# Mutating a nanobody against RutC, step by step

The starting design is a 121-residue nanobody that lies across a mostly helical patch of RutC, the 3-aminoacrylate deaminase of Methylorubrum extorquens. All structures and binding effects here are model predictions, so experiments might show something different.

The target sequence: MPKTVVIPPGTGKPLAPYVPGTLADGVLYVSGTLPLDAEANVVHEGDAGAQTRHVLETIKGVVEAAGGSMDDVTFNHIFLKDWADYGAINAVYATYFPGEKPARYCIQCGLVKPTALVEIASVAHIGKPA

The starting nanobody: EVQLVESGGRLVRTGGSLRLSCAASGDTSNIYLLGWFRQAPGKEREVVAEITAKDGSTWHADFVKGRFTISRDNAKNTVYLQMNSLKPEDTAVYYCAAFEILGPFDFSMHWGQGTQVTVSS

Predicted starting complex, target first:
Amino acid sequence: MPKTVVIPPGTGKPLAPYVPGTLADGVLYVSGTLPLDAEANVVHEGDAGAQTRHVLETIKGVVEAAGGSMDDVTFNHIFLKDWADYGAINAVYATYFPGEKPARYCIQCGLVKPTALVEIASVAHIGKPA
Amino acid sequence: EVQLVESGGRLVRTGGSLRLSCAASGDTSNIYLLGWFRQAPGKEREVVAEITAKDGSTWHADFVKGRFTISRDNAKNTVYLQMNSLKPEDTAVYYCAAFEILGPFDFSMHWGQGTQVTVSS
């Protein structure tokens, strides 16, 4: 089963050996996404809502580069650093999925950048034009 | 409970301007985020702009940057969307929304009933 690498225009330097997304059989796997600028620096330090927005805009860019939209997202893996940020993360998250919601989980854990408060990995099912 | 009522939607010509209003009532003290969303015919609802209640920070979707501005008047509990340089693609029902944080695991999202904006050639 072949896979296609999905790299949106303007994608920054990767932090580790991964690509932004892989597409196989219409299923897009978006890598765990941290709130990083193009130089892999954490942005919006101390602001989980703004970090979540940055992360979801990045994921949206990968999904759109694969030919889909955020409506095609079926599963989100949400990692947060501190439960105190759960409300702010959910507030922004809800604005990206205002209709039918994807499945998800949310857990507390350490992240690979000390000032990253949130990381999200997404799965989308991309429809193919006939 | 928080209630939201949109107003100001109407027919405008391409290139025109329009200001939408969203009046919030009830206990607004736990609102974290207010925003404008839109839903065009046959499309999913999408976020247009947001304003954070605590510090007034704003965010605008790329497809409206430079054209639309969210703002609010705390004294009137009202959020605005100033829409300039309107295009036919901006035709949609516009919804106001508010996200409340009531506790560590207690949230609610509130929607208005929507106001129609139609942009003609």
């Amino acid at each position: 089963m072949p896979k296609t690498v999905v790299i949106p225009p303007g994608t920054g330097k990767p932090l580790a050996p991964y690509v932004p997304g892989t597409l196989a059989d219409g299923v897009l796997y978006v890598s765990g996404t941290l709130p990083l600028d193009a130089e892999a620096n954490v942005v919006h330090e101390g602001d989980a809502g703004a970090q979540t927005r940055h992360v979801l805009e990045t994921i949206k860019g990968v999904v759109e580069a694969a030919g889909g939209s955020m409506d095609d997202v079926t599963f989100n893996h949400i990692f947060l650093k501190d439960w105190a940020d759960y409300g702010a993360i959910n507030a922004v998250y809800a604005t990206y999925f205002p209709g039918e919601k994807p499945a998800r989980y949310c857990i507390q854990c350490g992240l690979v950048k000390p000032t990253a408060l949130v990381e999200i990995a997404s799965v989308a099912h991309i429809g193919k034009p006939a | 409970e928080v209630q939201l009522v949109e107003s100001g939607g109407r027919l405008v010509r391409t290139g025109g301007s329009l200001r939408l209003s969203c009046a919030a009532s009830g206990d607004t003290s736990n609102i974290y985020l207010l925003g404008w969303f839109r839903q065009a015919p046959g499309k999913e609802r999408e976020v247009v702009a947001e304003i954070t209640a605590k510090d007034g920070s704003t965010w605008h979707a790329d497809f409206v940057k430079g054209r639309f501005t969210i703002s609010r008047d705390n004294a009137k509990n009202t959020v605005y969307l100033q829409m300039n340089s309107l295009k036919p693609e901006d035709t949609a029902v516009y919804y106001c929304a508010a996200f409340e944080i009531l506790g560590p695991f207690d949230f609610s999202m509130h929607w208005g009933q929507g106001t129609q904006v139609t942009v003609s050639s």

Residues are numbered sequentially along each chain, not by an antibody scheme. The nanobody's first binding loop, CDR1, sets Y32 and L33 against target A91. In CDR2, E50 forms a salt bridge with target R53, while W59 rests on target R53 and E57. CDR3 spreads F99, I101, F105 and F107 along the target from W83 to A94. The framework joins in too, with F37, R45, V47 and W111 gathered around target T95 and P98.

## Y to K at position 32

Does Y to K at position 32 make this binder stickier to the target? No, it is predicted to be far less sticky. The CDR1 tyrosine covers target A88 and A91, whereas the lysine variant cannot be placed reliably on RutC. A flat ring probably suits those alanine methyl groups better than a flexible, charged chain. The starting design stays.

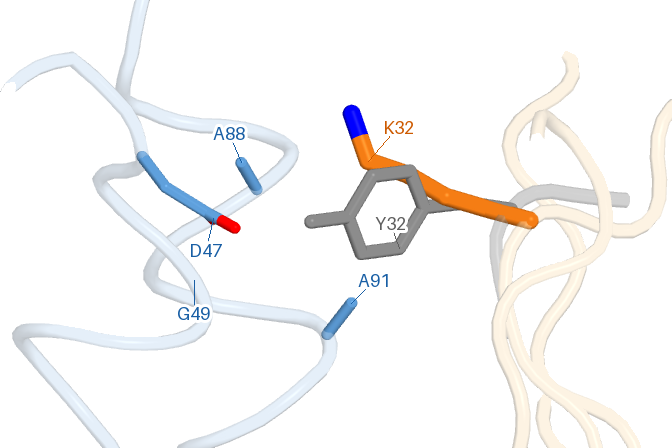
Y to K at position 32 near target A88 and A91, with the old side chain gray, the new one orange and target residues blue. The close-ups each come from a single predicted structure, whose polar contacts are dashed; some don't hold up in repeat predictions, and the text doesn't count them.

## E to D at position 50, F to Y at position 99

How would E to D at position 50, together with F to Y at position 99, change the interaction? It would strengthen it, according to the prediction. The shorter acid in CDR2 keeps the salt bridge to target R53 but gives up its hydrogen bond and packing with target T95. In CDR3, tyrosine covers target N90, A91 and A94 just as phenylalanine does.

These contacts don't explain the gain, and neither mutation can take the credit alone. Both go forward in the new best design so far.

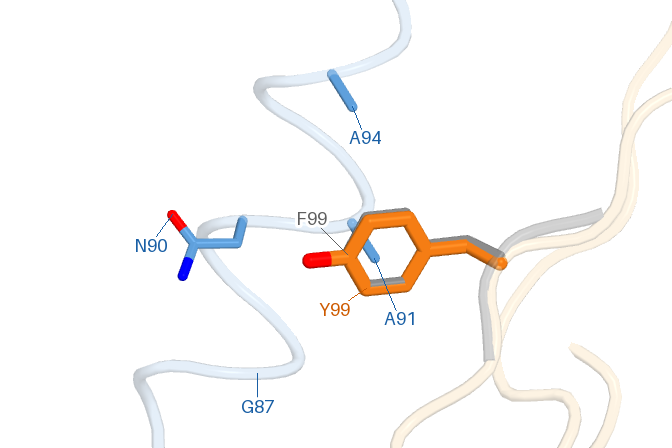
F to Y at position 99, beside target N90, A91 and A94.

## S to E at position 108

Does the variant with S to E at position 108 bind less or more avidly than the best design so far? About equally avidly, in the model. Neither side chain makes lasting contact with RutC, so the added charge in CDR3 probably has little to act on. Serine stays.

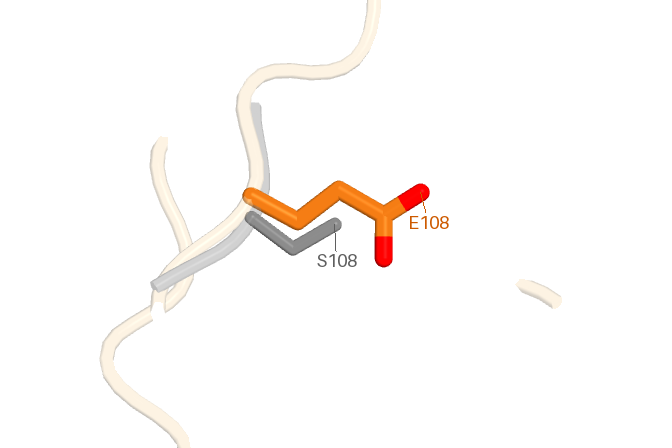
S to E at position 108, with no target residue near enough to draw.

## D to F at position 50

Is the binder stickier with D to F at position 50? No, it is expected to be much less sticky. Phenylalanine leans on target T95 but cannot replace the aspartate's salt bridge with target R53. Pairing with that positive charge seems worth more than extra nonpolar contact, and aspartate is kept.

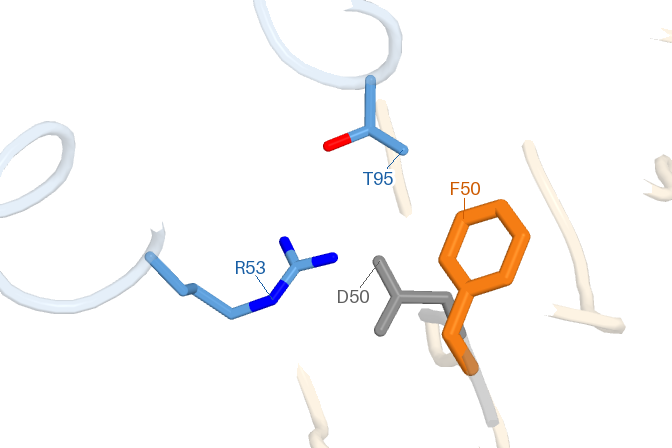
D to F at position 50, with target R53 and T95.

## Y to D at position 32, W to E at position 59

What would Y to D at position 32 plus W to E at position 59 do to the interaction? They are predicted to weaken it greatly. Beforehand, the tyrosine sits on target A88 and A91 and the tryptophan on target R53 and E57. Afterward, no dependable binding arrangement emerges.

Small acids cannot supply the same broad surfaces, and the glutamate may be repelled by target E57. Either mutation could be responsible, and both are dropped.

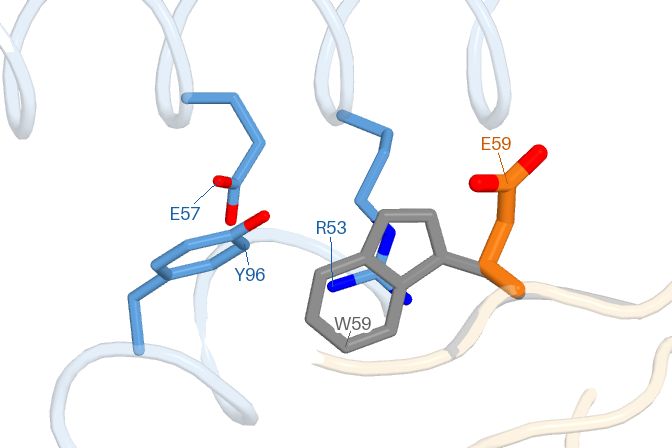
W to E at position 59, overlaid on the earlier design's pose, near target R53, E57 and Y96.

## Y to R at position 99

With Y to R at position 99, does the nanobody bind less or more avidly? Far less avidly, the model predicts. Tyrosine lies against target N90, A91 and A94, while the arginine variant has no convincing docked position. This alanine-rich stretch accommodates both phenylalanine and tyrosine, which suggests that it prefers a ring to a charge that needs water around it. Tyrosine remains.

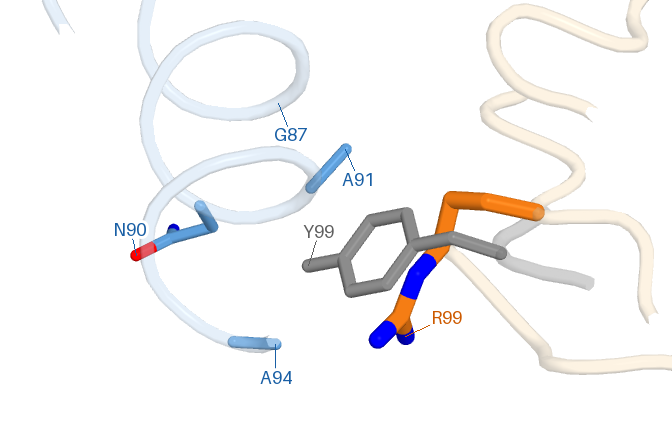
Y to R at position 99, next to target N90, A91 and A94.

## L to T at position 33, Y to F at position 99

Do L to T at position 33 and Y to F at position 99 make the binder stickier? No, its computed stickiness falls sharply. Leucine in CDR1 presses on target A91, which the smaller, more polar threonine only grazes. The restored phenylalanine still meets target N90, A91 and A94.

Looser packing at position 33 is a plausible cause, although losing the tyrosine hydroxyl may also matter. Neither mutation is kept.

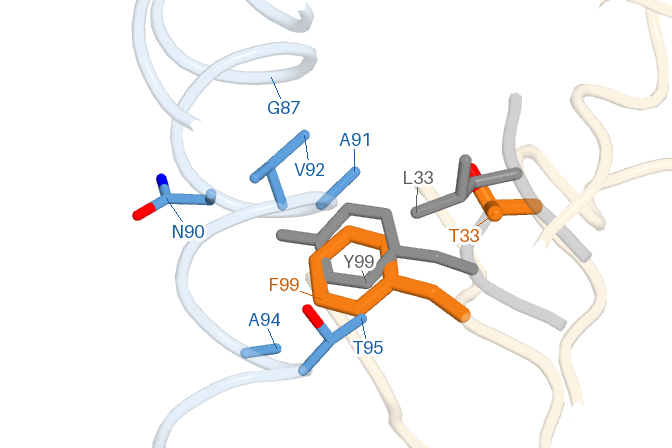
L to T at position 33 and Y to F at position 99, with target N90, A91, A94 and T95.

## Y to R at position 32

How would Y to R at position 32 change the interaction? It would weaken the modelled interaction severely. Arginine still reaches the tyrosine's partners, target A88 and A91, and adds target G87, so lost contacts are not the explanation. As with lysine, holding a charge against this small, nonpolar surface may be costly. Tyrosine stays.

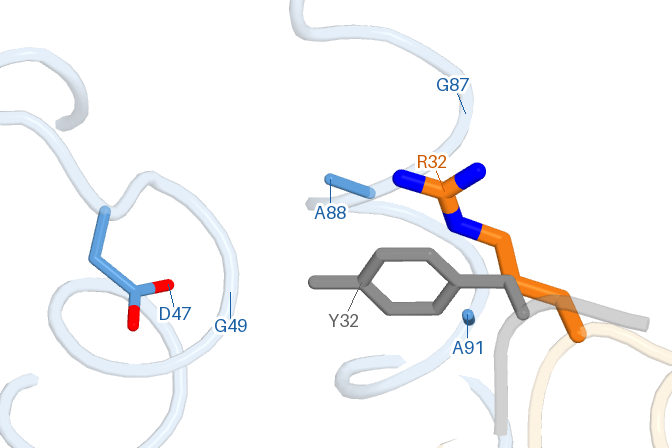
Y to R at position 32, beside target G87, A88 and A91.

## D to E at position 50, F to Q at position 107

Does a variant with D to E at position 50 and F to Q at position 107 bind less or more avidly? It is predicted to bind about as avidly as the best design so far. Glutamate keeps the bridge to target R53 and regains its hydrogen bond and packing with target T95. In CDR3, glutamine trades the ring's contact with target Y86 and G87 for a hydrogen bond to target N90.

Nearby, binder M109 settles on target A94 and T95, while binder F105 leaves target Y86. The gains and losses may cancel, and the pair is not adopted.

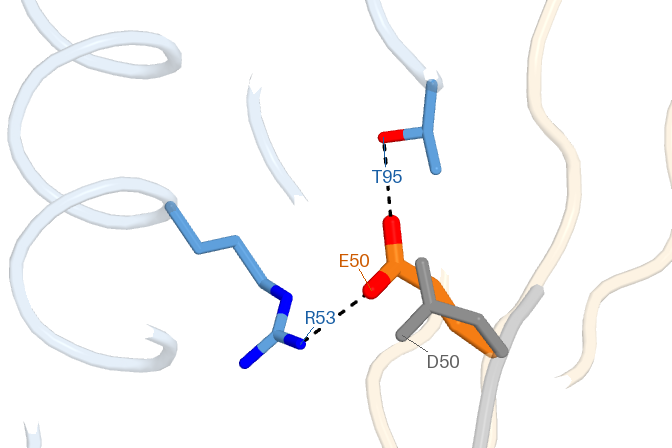
D to E at position 50, with target R53 and T95.

## Y to F at position 32, D to P at position 50

Does pairing Y to F at position 32 with D to P at position 50 give a stickier binder? No, the prediction is a far less sticky one. The original residues engage target A88, A91 and R53, but the variant's placement is too uncertain to read contacts from.

Proline cannot form the salt bridge and may distort the backbone, so this says little about phenylalanine at position 32 alone. Both mutations are discarded.

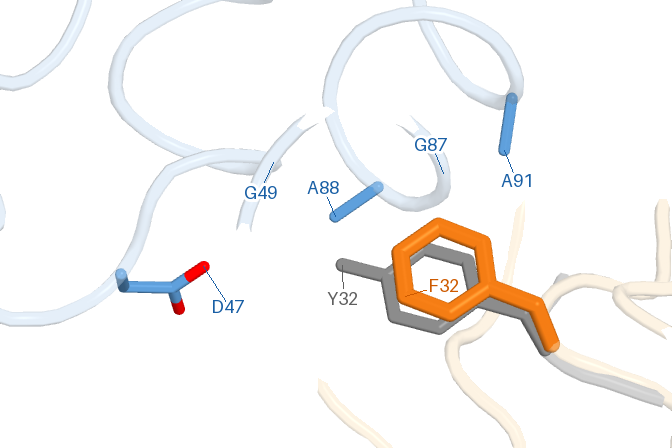
Y to F at position 32, overlaid on the earlier design's pose, near target A88 and A91.

## F to N at position 107

How would F to N at position 107 affect the interaction? It is predicted to strengthen it. Phenylalanine rests on target Y86 and G87, whereas asparagine merely brushes target G87 and N90. The contacts offer no clear reason, though a compact polar residue may let CDR3 sit more comfortably. Asparagine joins the best design so far.

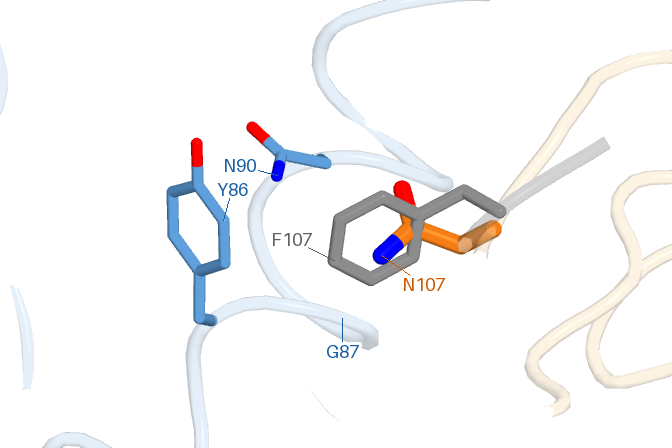
F to N at position 107, alongside target Y86, G87 and N90.

## N to S at position 107

Is binding less or more avid with N to S at position 107? About equally avid, as computed. Serine loses even the asparagine's light touch on target G87 and N90, which suggests that being small and polar matters more here than those contacts do. Asparagine is retained.

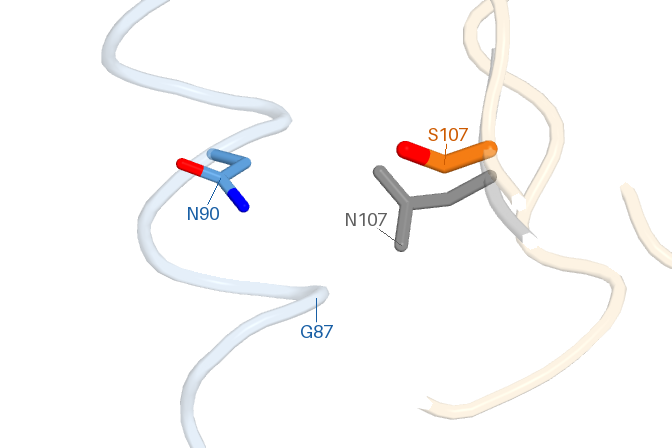
N to S at position 107, with target G87 and N90.

## P to K at position 104

Does P to K at position 104 make this binder stickier? Yes, it is predicted to be stickier. Both residues lie against target W83, but elsewhere binder N107 gains a hydrogen bond to target N90, and binder L33 picks up target T95.

Lysine's long chain and positive tip can both suit a tryptophan ring, and removing proline may free CDR3 to adjust. This variant becomes the best design so far.

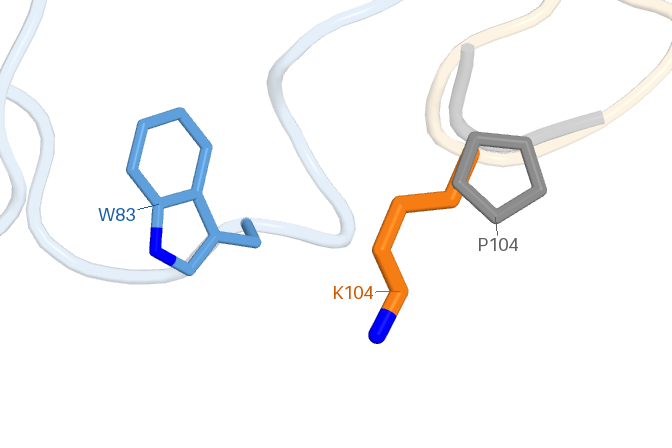
P to K at position 104, next to target W83.

## Y to S at position 32, I to R at position 101

How would Y to S at position 32 and I to R at position 101 change the interaction? They would greatly weaken it, by the model's estimate. Serine loses the tyrosine's hold on target A88 and scarcely reaches target A91. Arginine in CDR3 touches target G87, as isoleucine does.

Binder L33 also shifts from target T95 to A91, and binder N107 loses its hydrogen bond to target N90. Blaming the missing ring fits earlier steps, but the arginine may contribute. Neither goes forward.

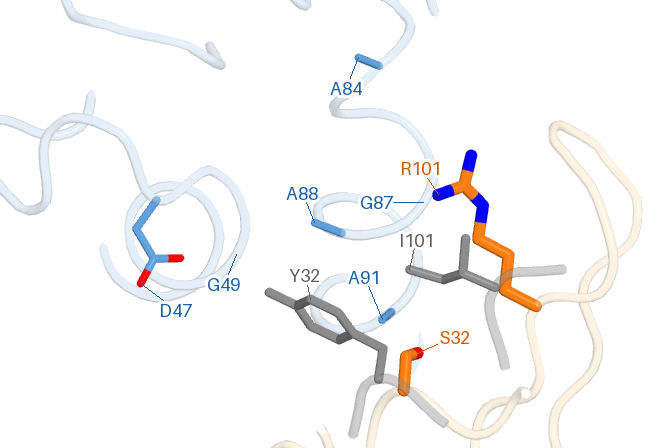
Y to S at position 32 and I to R at position 101, near target G87, A88 and A91.

## I to Y at position 101, F to N at position 105

Does the nanobody bind less or more avidly with I to Y at position 101 and F to N at position 105? Much less avidly, in the prediction. Tyrosine keeps the isoleucine's contact with target G87 and adds target Y86, but asparagine abandons the phenylalanine's place on target W83 and Y86.

Binder M109 gains target T95 as binder L33 loses it, and the hydrogen bond from binder N107 disappears. Lost aromatic packing may dominate, though the two mutations are not tested apart. Both are left behind.

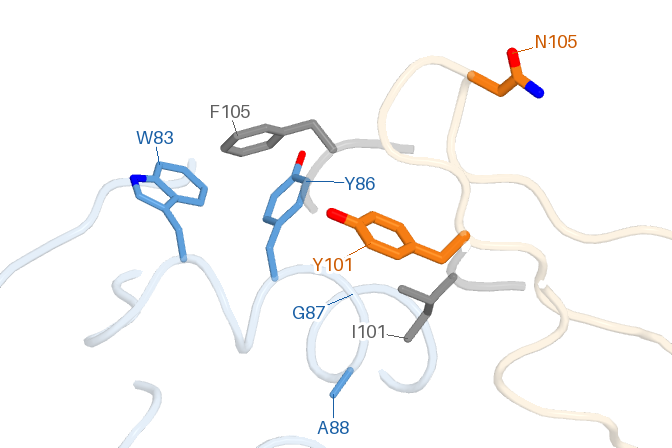
I to Y at position 101 and F to N at position 105, with target W83, Y86 and G87.

## N to R at position 107

Does N to R at position 107 make the binder stickier? No, it is modelled as far less sticky. The asparagine's hydrogen bond to target N90 goes, and arginine finds no stable partner. Binder L33 and M109 also come away from target T95 and A94, respectively. A long, charged side chain may unsettle a loop that readily accepts asparagine or serine. Asparagine stays.

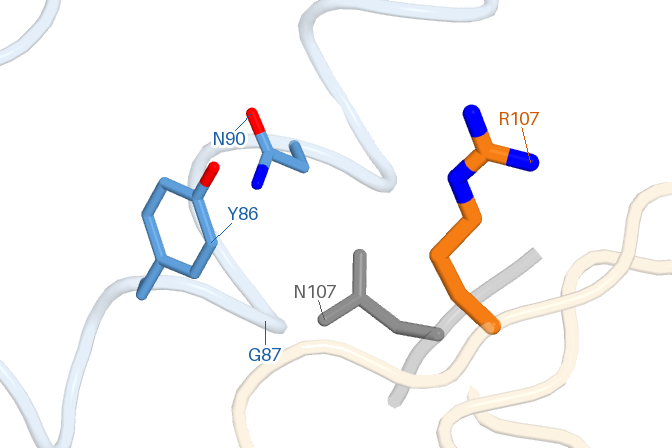
N to R at position 107, beside target Y86, G87 and N90.

## The resulting design and what RutC asks of a binder

The best design overall carries E to D at position 50, F to Y at position 99, P to K at position 104 and F to N at position 107. It is predicted to bind far better than the start, with a confidently modelled interface.

Its sequence: EVQLVESGGRLVRTGGSLRLSCAASGDTSNIYLLGWFRQAPGKEREVVADITAKDGSTWHADFVKGRFTISRDNAKNTVYLQMNSLKPEDTAVYYCAAYEILGKFDNSMHWGQGTQVTVSS

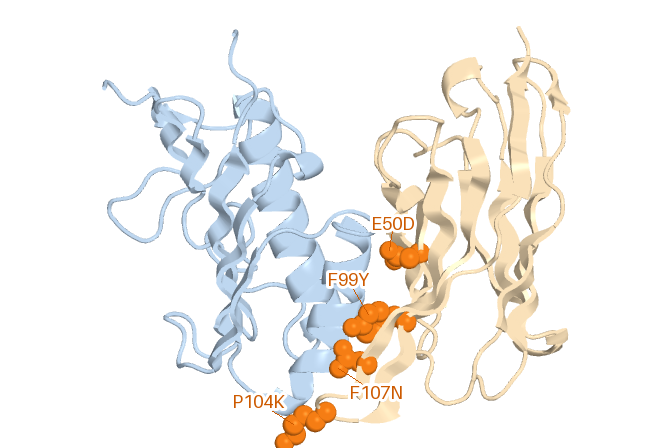
The whole final complex, with RutC pale blue, the nanobody pale orange and the side chains that differ from the start as orange spheres.

The predictions favor broad, uncharged side chains over the target's small helical residues: binder Y32 on target A88 and A91, and binder Y99 on target N90, A91 and A94. They also favor an acid at binder position 50 to pair with target R53. Binder L33, W59 and F105 look worth preserving, though that evidence comes only from paired mutations. The framework contacts around target T95 and P98 are present at both start and finish but are never mutated.

In CDR3, the predictions prefer lysine to proline at position 104, against target W83, and a small polar residue at position 107, near target N90. They disfavor positive charge at binder positions 32, 99 and 107, and any trade of the acid at position 50 for a nonpolar ring.